Target, the energy transducer TonB from an unclassified Lewinella (possibly a single domain of it): MQYLTLFFLLFAFTLSAQEKTEARKGPDEDGVYNVVEEMPMFLSDDCPTEGSRWDRKPCADKAMLEFVYENVTYPAVAQKAEAEGMAVVSFIVEPDGTISEPTLQRDPGTGLGEEALRVVQLMQTTTRWEPGLQNGKPVRARFNLPVKFDLGK

Starting nanobody: QVQLQESGGGLVQAGGSLRLSCAASGGTFSIQALAWFRQAPGKAREFAAGIILLFDDTDYEDSVKGRFTISRDNAKNTMYLQMNSLKPEDTAVYYCAASPENIGPGDWDADDFDYWGKGTQVTVSS

This is the structural model for those sequences.
């Protein structure tokens, strides 16, 4: 009993870092993965369909950003205040390639966050994604989209 | 499955230069931020340099600004840290790290990084 208890405590101590890492790799209570083997990617007809997602990601990210900034309207209040910043909109890419549950995670204020959220809501109805993959299977995967508001040089 | 491997560390005299490399392997993945952290003996692991991949935006700890340059080569799946004008205070184990989450300006917290290399020793002699 005494040796088993000591062994268990020592075993738990040595595994705590590994268990934290494994917990971050698994899905949350709603079945959503925050970390997957292959992250979801924005679909564009202008991007290659062959090769690893790592190699295809720059083209997909560029196409996604083009969609975002073609649809962004700099809020008048923010423009007058010369406010700049980065909003972050979180959403779930579903196994069928749709997105759901857009949520404003970071709001620099002055209407910038609300505008970023509106553009993702437009994306939700007008675009499709390659779903995230875990063990080769489509899963619900969280994607965090930064939207940078910059008044230029 | 994702693995990060540092290389390029070593012993160098003060004022010298080193170029660290971080090669990614283990198949395809989607990472949104890459960073270098460093840990001096007896100290906490601290942010040194980072890049937000979506914008290619770089950020640096104040003590290394102007001396360190982070970059990447997508064709080789490799990130680099060019370290110039090295000082004895730069002596540390340097770790590359990757995050699936976007990192805001000034928010380079080690707890937001899921993938870590084993580290490479940099020693700067006076």
């Amino acid at each position: 009993m005494q040796y088993l208890t000591l062994f268990f405590l020592l075993f738990a101590f040595t595994l705590s870092a590994q268990e934290k890492t494994e917990a971050r790799k698994g899905p949350d209570e709603d079945g959503v993965y925050n970390v997957v083997e292959e992250m979801p990617m924005f679909l564009s007809d202008d991007c290659p369909t062959e090769g690893s997602r790592w190699d295809r990601k720059p083209c997909a990210d560029k196409a996604m950003l083009e969609f975002v900034y073609e649809n962004v309207t700099y809020p008048a209040v923010a423009q007058k205040a010369e406010a700049e910043g980065m909003a972050v909109v979180s959403f779930i890419v579903e196994p069928d390639g749709t997105i759901s549950e857009p949520t404003l995670q970071r709001d620099p204020g002055t209407g910038l966050g609300e505008e970023a959220l509106r553009v993702v809501q437009l994306m939700q109805t007008t675009t499709r994604w390659e779903p995230g993959l875990q063990n080769g299977k489509p899963v619900r995967a969280r994607f965090n989209l930064p939207v940078k508001f910059d008044l230029g040089k | 499955q994702v693995q990060l491997q540092e290389s390029g560390g070593g012993l160098v005299q003060a004022g010298g230069s080193l170029r660290l490399s971080c090669a990614a392997s283990g198949g395809t993945f989607s990472i949104q931020a890459l960073a270098w952290f460093r840990q001096a003996p007896g100290k906490a692991r601290e942010f040194a340099a980072g890049i937000i991949l979506l914008f290619d935006d770089t950020d640096y700890e104040d003590s290394v600004k102007g001396r360190f340059t982070i970059s990447r080569d997508n064709a080789k799946n490799t990130m680099y840290l060019q370290m110039n004008s090295l000082k004895p205070e730069d002596t540390a184990v340097y770790y590359c790290a990757a995050s699936p989450e976007n990192i805001g300006p000034g928010d380079w917290d080690a707890d937001d990084f899921d993938y870590w290399g084993k580290g490479t020793q940099v020693t700067v002699s006076s």

The site spans a strand surface of TonB (Met86, Arg106, Asn144, Pro146, Lys148), neighboring helical residues (Trp54, Asp61, Met64, Leu65) and an N-terminal stretch (Arg24, Val35, Met39). The nanobody's CDR2 lies across helix and strand, CDR1 touches Trp54 and Met39, and CDR3 makes mostly polar contacts. Numbering runs sequentially along each chain and follows no antibody scheme.

All structures and binding effects described here are inferred by computation, not observed in experiments. Each round makes two substitutions in the parent, the best design so far.

## Round 1: Phe29 and Asp114

F29Q replaces a CDR1 ring that rests on TonB's Trp54, and D114Q neutralizes a CDR3 salt bridge to its Arg24. Together they yield a looser predicted binder, and the parent stays. The variant has no reliable pose, so either loss could be responsible.

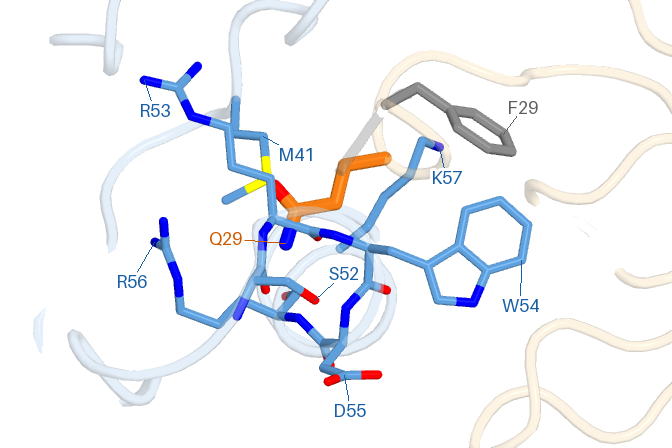
F29Q, laid onto the parent's pose near TonB's Trp54, with the old side chain gray, the new one orange and target residues blue. These views use one predicted model apiece and draw its polar contacts as dashes; a bond that most other predictions lack is treated as absent in the text.

## Round 2: Phe55 and Asp111

F55Q changes a CDR2 residue lying against TonB's Leu65, Met86, Pro146 and Lys148, while D111A trims one that grazes Arg24. Predicted binding holds steady, and neither is kept. Gln55 still touches Leu65 and hydrogen-bonds to the backbone of Pro146, which may offset the lost packing.

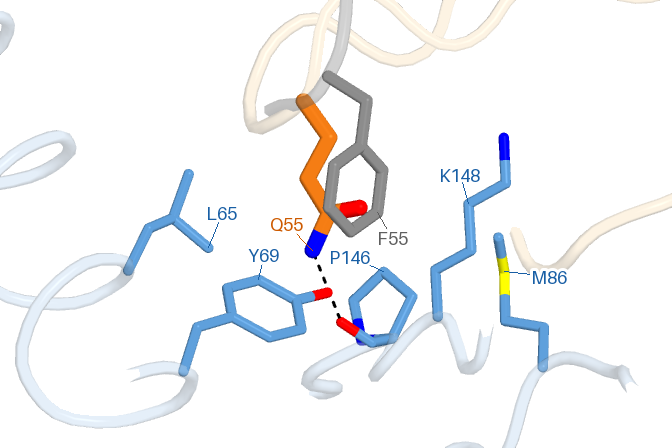
F55Q beside TonB's Leu65, Met86, Pro146 and Lys148.

## Round 3: Phe55 and Asn102

F55L puts a smaller hydrophobe at the same spot. N102Y replaces a CDR3 residue that touches TonB's Pro146 and hydrogen-bonds to the backbone of Asn144. Following these substitutions, predicted binding is enhanced, and the variant becomes the parent.

Leu55 keeps the contacts with Met86 and Pro146. Tyr102 gives up the hydrogen bond but spreads over Val88, Asn144 and Pro146. A broad ring plausibly suits this largely nonpolar strand surface, though the two contributions cannot be separated.

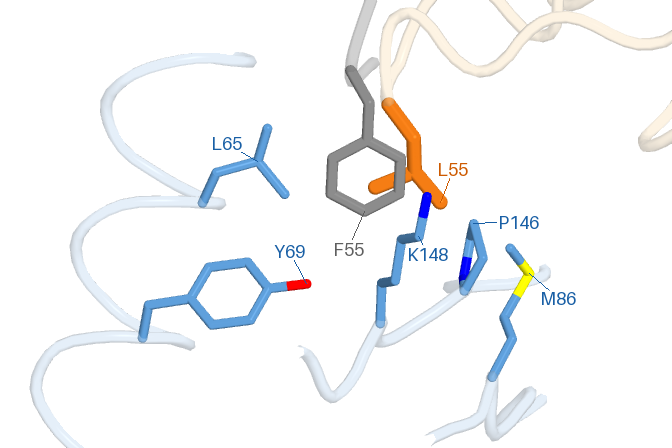
F55L beside TonB's Leu65, Met86, Pro146 and Lys148.

## Round 4: Asp57 and Asp112

D57K reverses a CDR2 charge paired with TonB's Lys148. D112I changes a CDR3 residue whose backbone hydrogen-bonds to Arg24. The pair yields a much looser predicted binder and is dropped. No dependable pose emerges, but repulsion between the new lysine and Lys148 is a reasonable suspect.

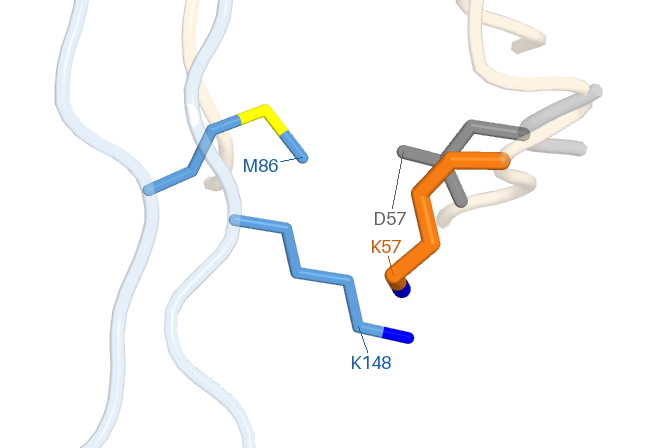
D57K near TonB's Met86 and Lys148.

## Round 5: Leu54 and Asp111

L54F enlarges a CDR2 residue nestled among TonB's Asp61, Met64, Leu65 and Pro146. D111W adds bulk where the binder's backbone bonds to Arg24. With these, predicted binding weakens sharply, so the parent stands. The complex cannot be modelled with confidence. Phenylalanine may fit poorly between helix and strand, although the tryptophan could also interfere.

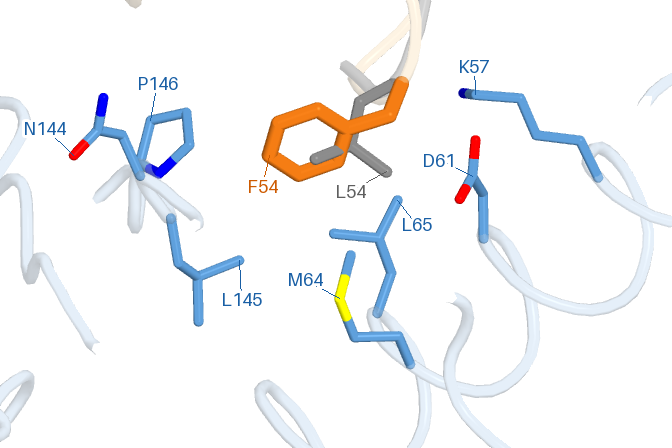
L54F among TonB's Asp61, Met64, Leu65 and Pro146.

## Round 6: Glu101 and Pro105

E101Y and P105F put two rings into CDR3, where Glu101 touches TonB's Arg24 and Val35, and Pro105 touches Met86 and Arg106. Predicted binding is greatly reduced, and both are discarded. With no trustworthy pose, the cause is unclear. Losing the acid near Arg24 or reshaping the loop might each contribute.

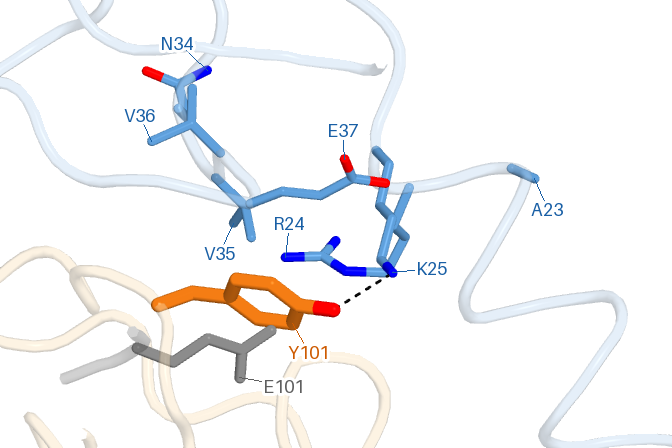
E101Y near TonB's Arg24 and Val35.

## Round 7: Thr28 and Asp114

T28Y enlarges a CDR1 residue touching TonB's Glu38, and D114V removes the acid paired with Arg24. The result is a predicted equivalent of the parent and is not adopted. Tyr28 meets Glu37 instead, while Val114 lies against Thr21 and Arg24. The salt bridge looks dispensable, which points tentatively to Phe29 as the costlier loss in round 1.

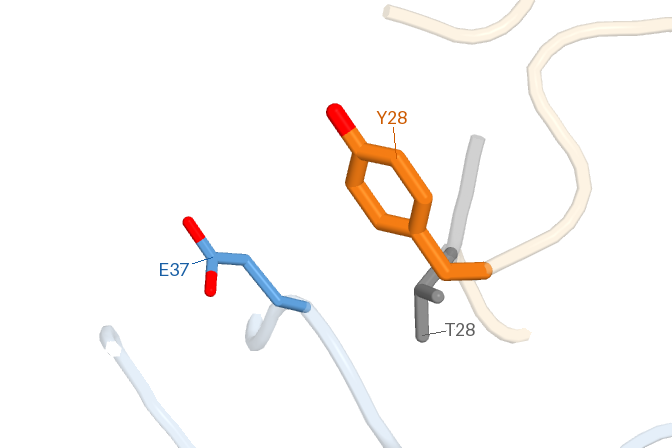
T28Y beside TonB's Glu37, with the parent laid onto the new pose.

## Round 8: Leu55 and Ser99

L55A shortens the side chain covering TonB's Met86 and Pro146. S99T adds a methyl group to a CDR3 residue at the fringe of Arg24. With this pair, predicted binding weakens, and the parent is retained. The pose is uncertain, but alanine is probably too short to cover the patch that phenylalanine, glutamine and leucine all reach.

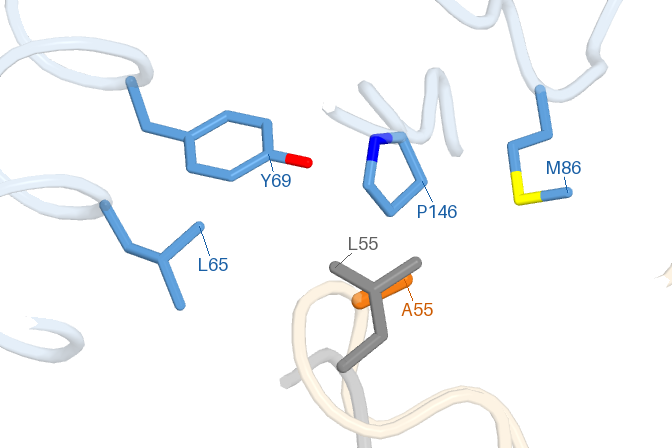
L55A near TonB's Leu65, Met86 and Pro146.

## Round 9: Leu34 and Ile103

L34M in CDR1 and I103P in CDR3 alter residues with no consistent contact with TonB. Following them, predicted binding is enhanced, and both pass into the new parent.

Met34 still makes no steady contact, while the backbone of Pro103 hydrogen-bonds to TonB's Arg106. Elsewhere, Tyr102 bonds to the backbone of Asn144, Phe29 reaches Met39, and the backbone of Asp111 bonds to Lys20, although Leu55 leaves Met86. The benefit may be indirect, through the way the loops sit, and cannot be assigned to either substitution.

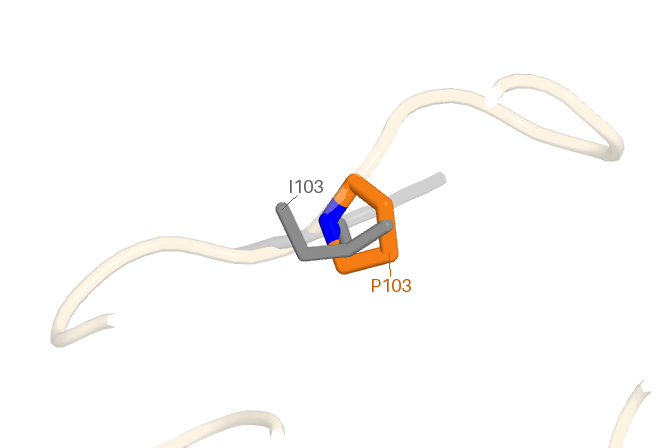
I103P, with the parent laid onto the new pose and no target residue near enough to draw.

## Round 10: Pro103 and Asp114

P103L replaces the proline whose backbone bonds to TonB's Arg106, and D114L removes the charge facing Arg24. They yield a binder predicted to match the parent, which stays.

Leu103 loses its contact and Tyr102 its bond to Asn144, while Leu114 still leans on Arg24. In possible compensation, the binder's Asp107 pairs with Arg106 and Leu55 regains Met86. Proline is apparently not essential at 103.

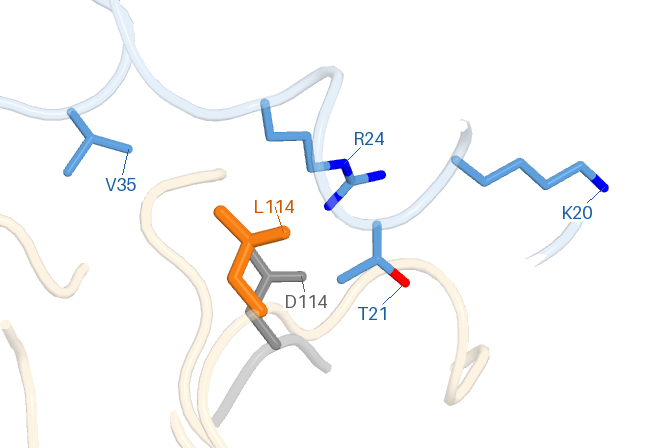
D114L near TonB's Lys20, Thr21, Arg24 and Val35.

## Round 11: Gly104 and Asp111

G104W adds a large ring where CDR3 only brushes TonB's Arg106. D111H changes the residue whose backbone bonds to Lys20. Predicted binding holds steady, and neither is carried forward. Trp104 lies against Arg106 and Pro108, but His111 loses contact and the binder's Ile52 leaves Met86. Gains and losses may simply cancel.

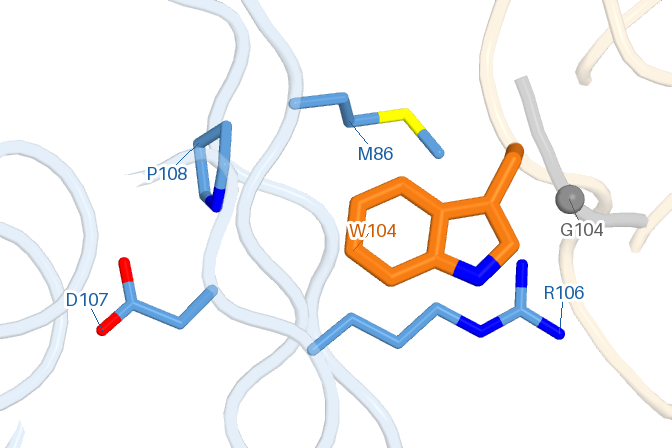
G104W near TonB's Met86, Arg106 and Pro108.

## Round 12: Ser30 and Asp57

S30H enlarges a CDR1 residue touching TonB's Met39, and D57Q neutralizes the partner of Lys148. Predicted binding is essentially unaltered, so the parent remains. His30 adds a contact with Val35, and Gln57 stays against Lys148 without a salt bridge. Taken with round 4, this suggests that position 57 accepts a neutral residue more readily than a positive one.

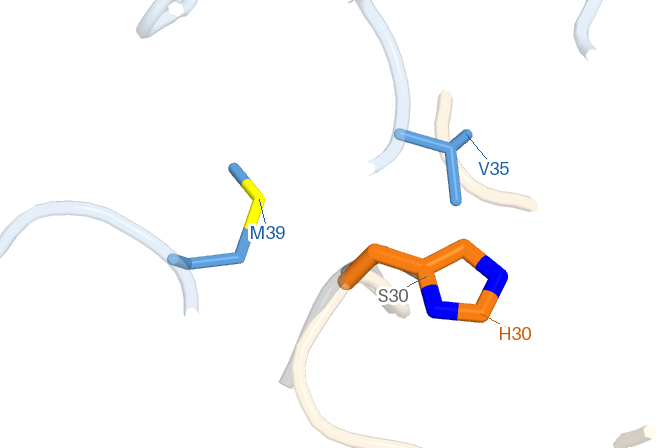
S30H beside TonB's Val35 and Met39.

## Round 13: Leu54 and Tyr102

L54I moves the branch point of the side chain among TonB's Asp61, Met64, Leu65 and Pro146. Y102W enlarges the residue that covers Val88, Asn144 and Pro146 and bonds to Arg106 and Asn144. The pair yields a looser predicted binder and is set aside.

The pose shifts. Ile54 keeps the same neighbors, but Trp102 touches only Met86 and Val88 and makes neither hydrogen bond. The larger ring seems the likelier cause, as it no longer lies over Asn144 and Pro146.

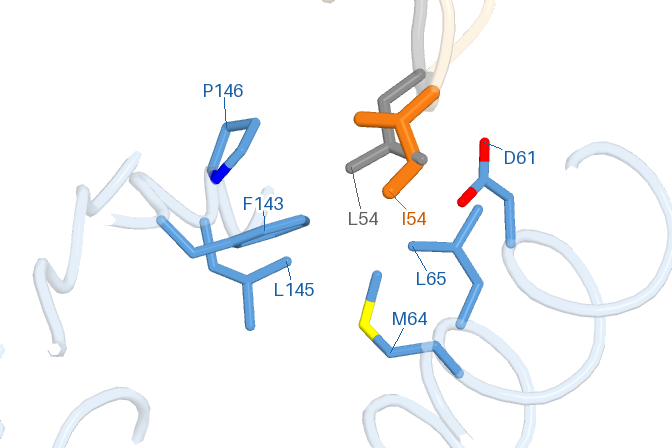
L54I among TonB's Asp61, Met64, Leu65 and Pro146.

## Round 14: Gln32 and Pro105

Q32K charges a CDR1 residue with no regular TonB contact, and P105Y replaces a proline that now only skims Arg106. With these, predicted binding improves greatly, and the variant becomes the parent.

Tyr105 hydrogen-bonds to TonB's Glu84 and lies against Glu84, Gly85 and Lys148, whereas Lys32 merely grazes Asn144. The binder shifts, bringing Leu54 to Phe143, Leu55 to Leu65 and Tyr102 to Met86, while Glu101 loses a salt bridge to Arg24.

The contacts point to the tyrosine, whose ring can settle over a glycine while its hydroxyl reaches an acid, but its effect is not isolated. Phenylalanine here in round 6 lacked the hydroxyl and came with a different parent and partner substitution.

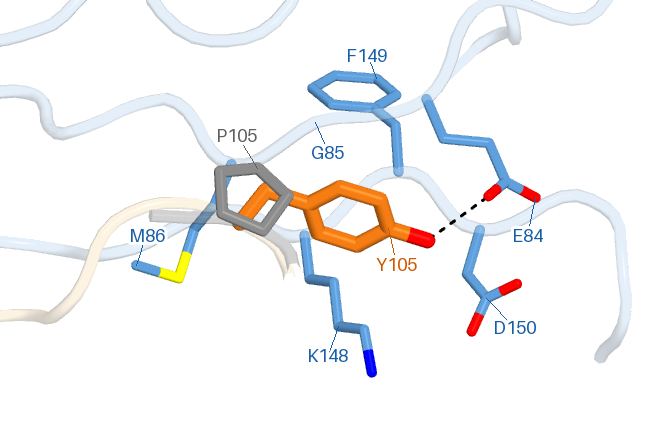
P105Y beside TonB's Glu84, Gly85 and Lys148, with the earlier parent laid onto the new pose.

## Round 15: Lys32 and Leu54

K32R changes the basic residue at the edge of TonB's Asn144. L54P replaces the leucine now touching Asp61, Met64, Phe143 and Pro146. Predicted binding is greatly reduced, and the parent is kept.

Arg32 makes only glancing contacts, and Pro54 reaches just Asp61 and Leu65. The pose moves, and Tyr105 loses its bond to Glu84. Proline probably underfills the pocket and may distort CDR2.

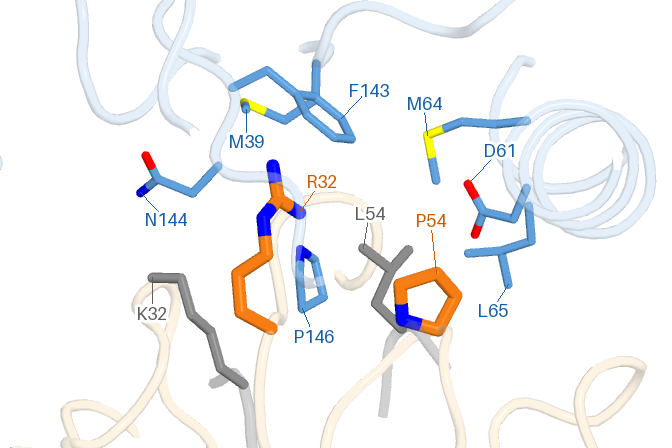
L54P and K32R near TonB's Asp61, Met64, Leu65, Phe143, Asn144 and Pro146.

## Round 16: Lys32 and Leu54

K32N removes the charge near TonB's Asn144, and L54Q puts an amide into the pocket by Met64, Phe143 and Pro146. They yield a far looser predicted binder and are not retained. No convincing pose is found. Burying a polar group among these nonpolar residues is likely costly, though losing Lys32 may matter too.

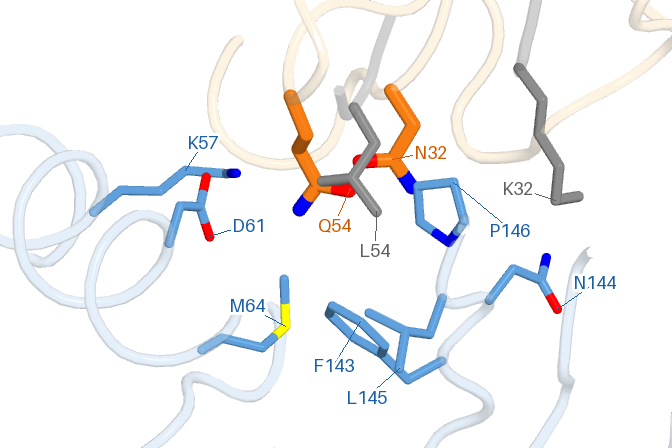
L54Q and K32N near TonB's Met64, Phe143, Asn144 and Pro146.

## Round 17: Tyr102 and Ala110

Y102F removes the hydroxyl from the ring covering TonB's Met86, Val88, Asn144 and Pro146. A110E adds charge at a CDR3 position with no lasting contact. Predicted binding holds steady, and the parent stays.

Phe102 keeps all the packing and its backbone bond to Arg106, losing only the bond to Asn144. Glu110 makes no steady contact. The ring therefore seems to matter more than the hydroxyl.

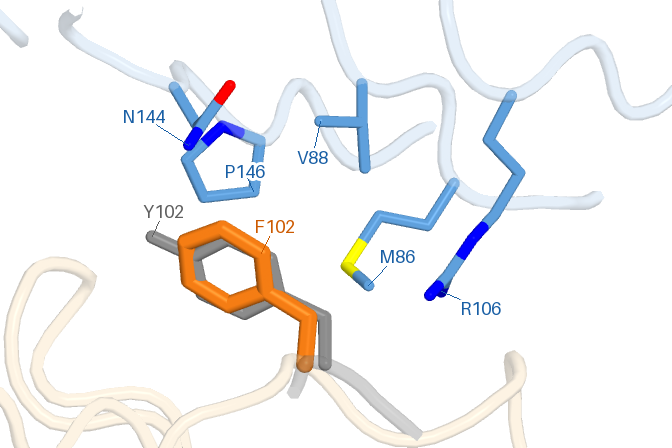
Y102F against TonB's Met86, Val88, Arg106, Asn144 and Pro146.

## Round 18: Leu55 and Tyr102

L55V shortens the residue touching TonB's Leu65 and Pro146, and Y102D swaps the ring on the strand surface for a small acid. Predicted binding is sharply reduced, and both are dropped.

The binder adopts a different pose, with Val55 touching only Pro146 and Asp102 hardly reaching Asn144. Both substitutions strip away hydrophobic cover, and a carboxylate is probably a poor match for Met86, Val88 and Pro146.

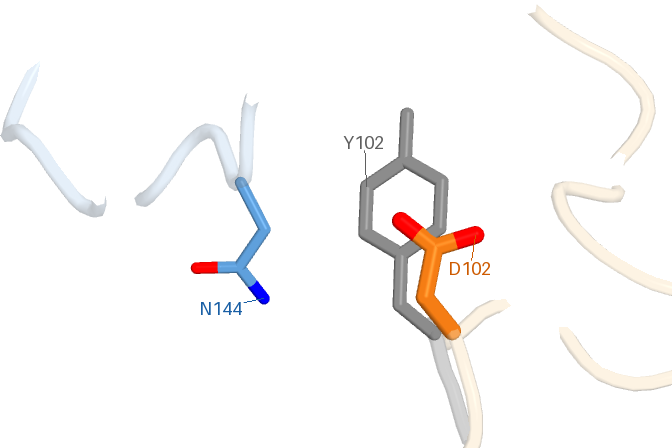
Y102D near TonB's Asn144, with the parent laid onto the new pose.

## The resulting design

The best design comes from round 14 and carries Q32K, L34M, F55L, N102Y, I103P and P105Y. It is predicted to bind far better than the starting nanobody, with a confidently modelled interface.

Final sequence: QVQLQESGGGLVQAGGSLRLSCAASGGTFSIKAMAWFRQAPGKAREFAAGIILLLDDTDYEDSVKGRFTISRDNAKNTMYLQMNSLKPEDTAVYYCAASPEYPGYGDWDADDFDYWGKGTQVTVSS

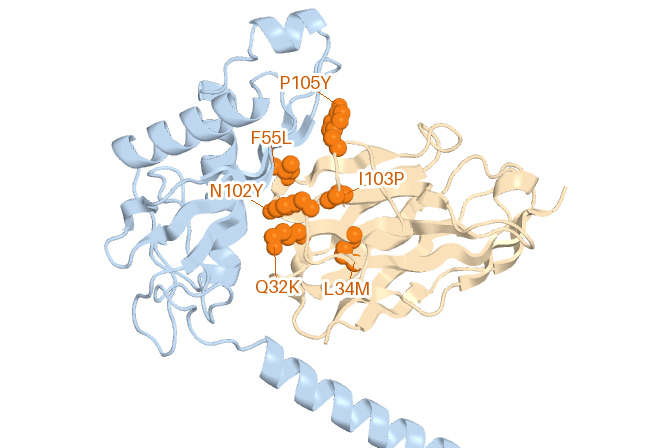
The final complex, with TonB pale blue, the nanobody pale orange and the side chains that differ from the start as orange spheres.

## What TonB wants from a binder

The predictions favor hydrophobic coverage of the strand surface and adjoining helix, bearing in mind that every substitution was tested in a pair. In CDR2, they favor leucine at 54, against TonB's Met64, Phe143 and Pro146; every variant replacing it fared worse. Position 55 appears to need a side chain long enough to span Leu65 and Pro146, such as leucine. The binder's Ile52 covers Met86, and in CDR1 its Phe29 covers Val35 and Met39.

In CDR3, they favor tyrosine or phenylalanine at 102, over TonB's Met86, Val88, Asn144 and Pro146, and tyrosine at 105, reaching Glu84, Gly85 and Lys148. Backbone bonds from 102 and 103 to Arg106 accompany this packing. The salt bridges from the binder's Asp57 and Asp114 look replaceable.

The predictions argue against a positive charge at 57 facing Lys148, a polar, aromatic or proline residue at 54, short side chains at 55, and tryptophan or aspartate at 102.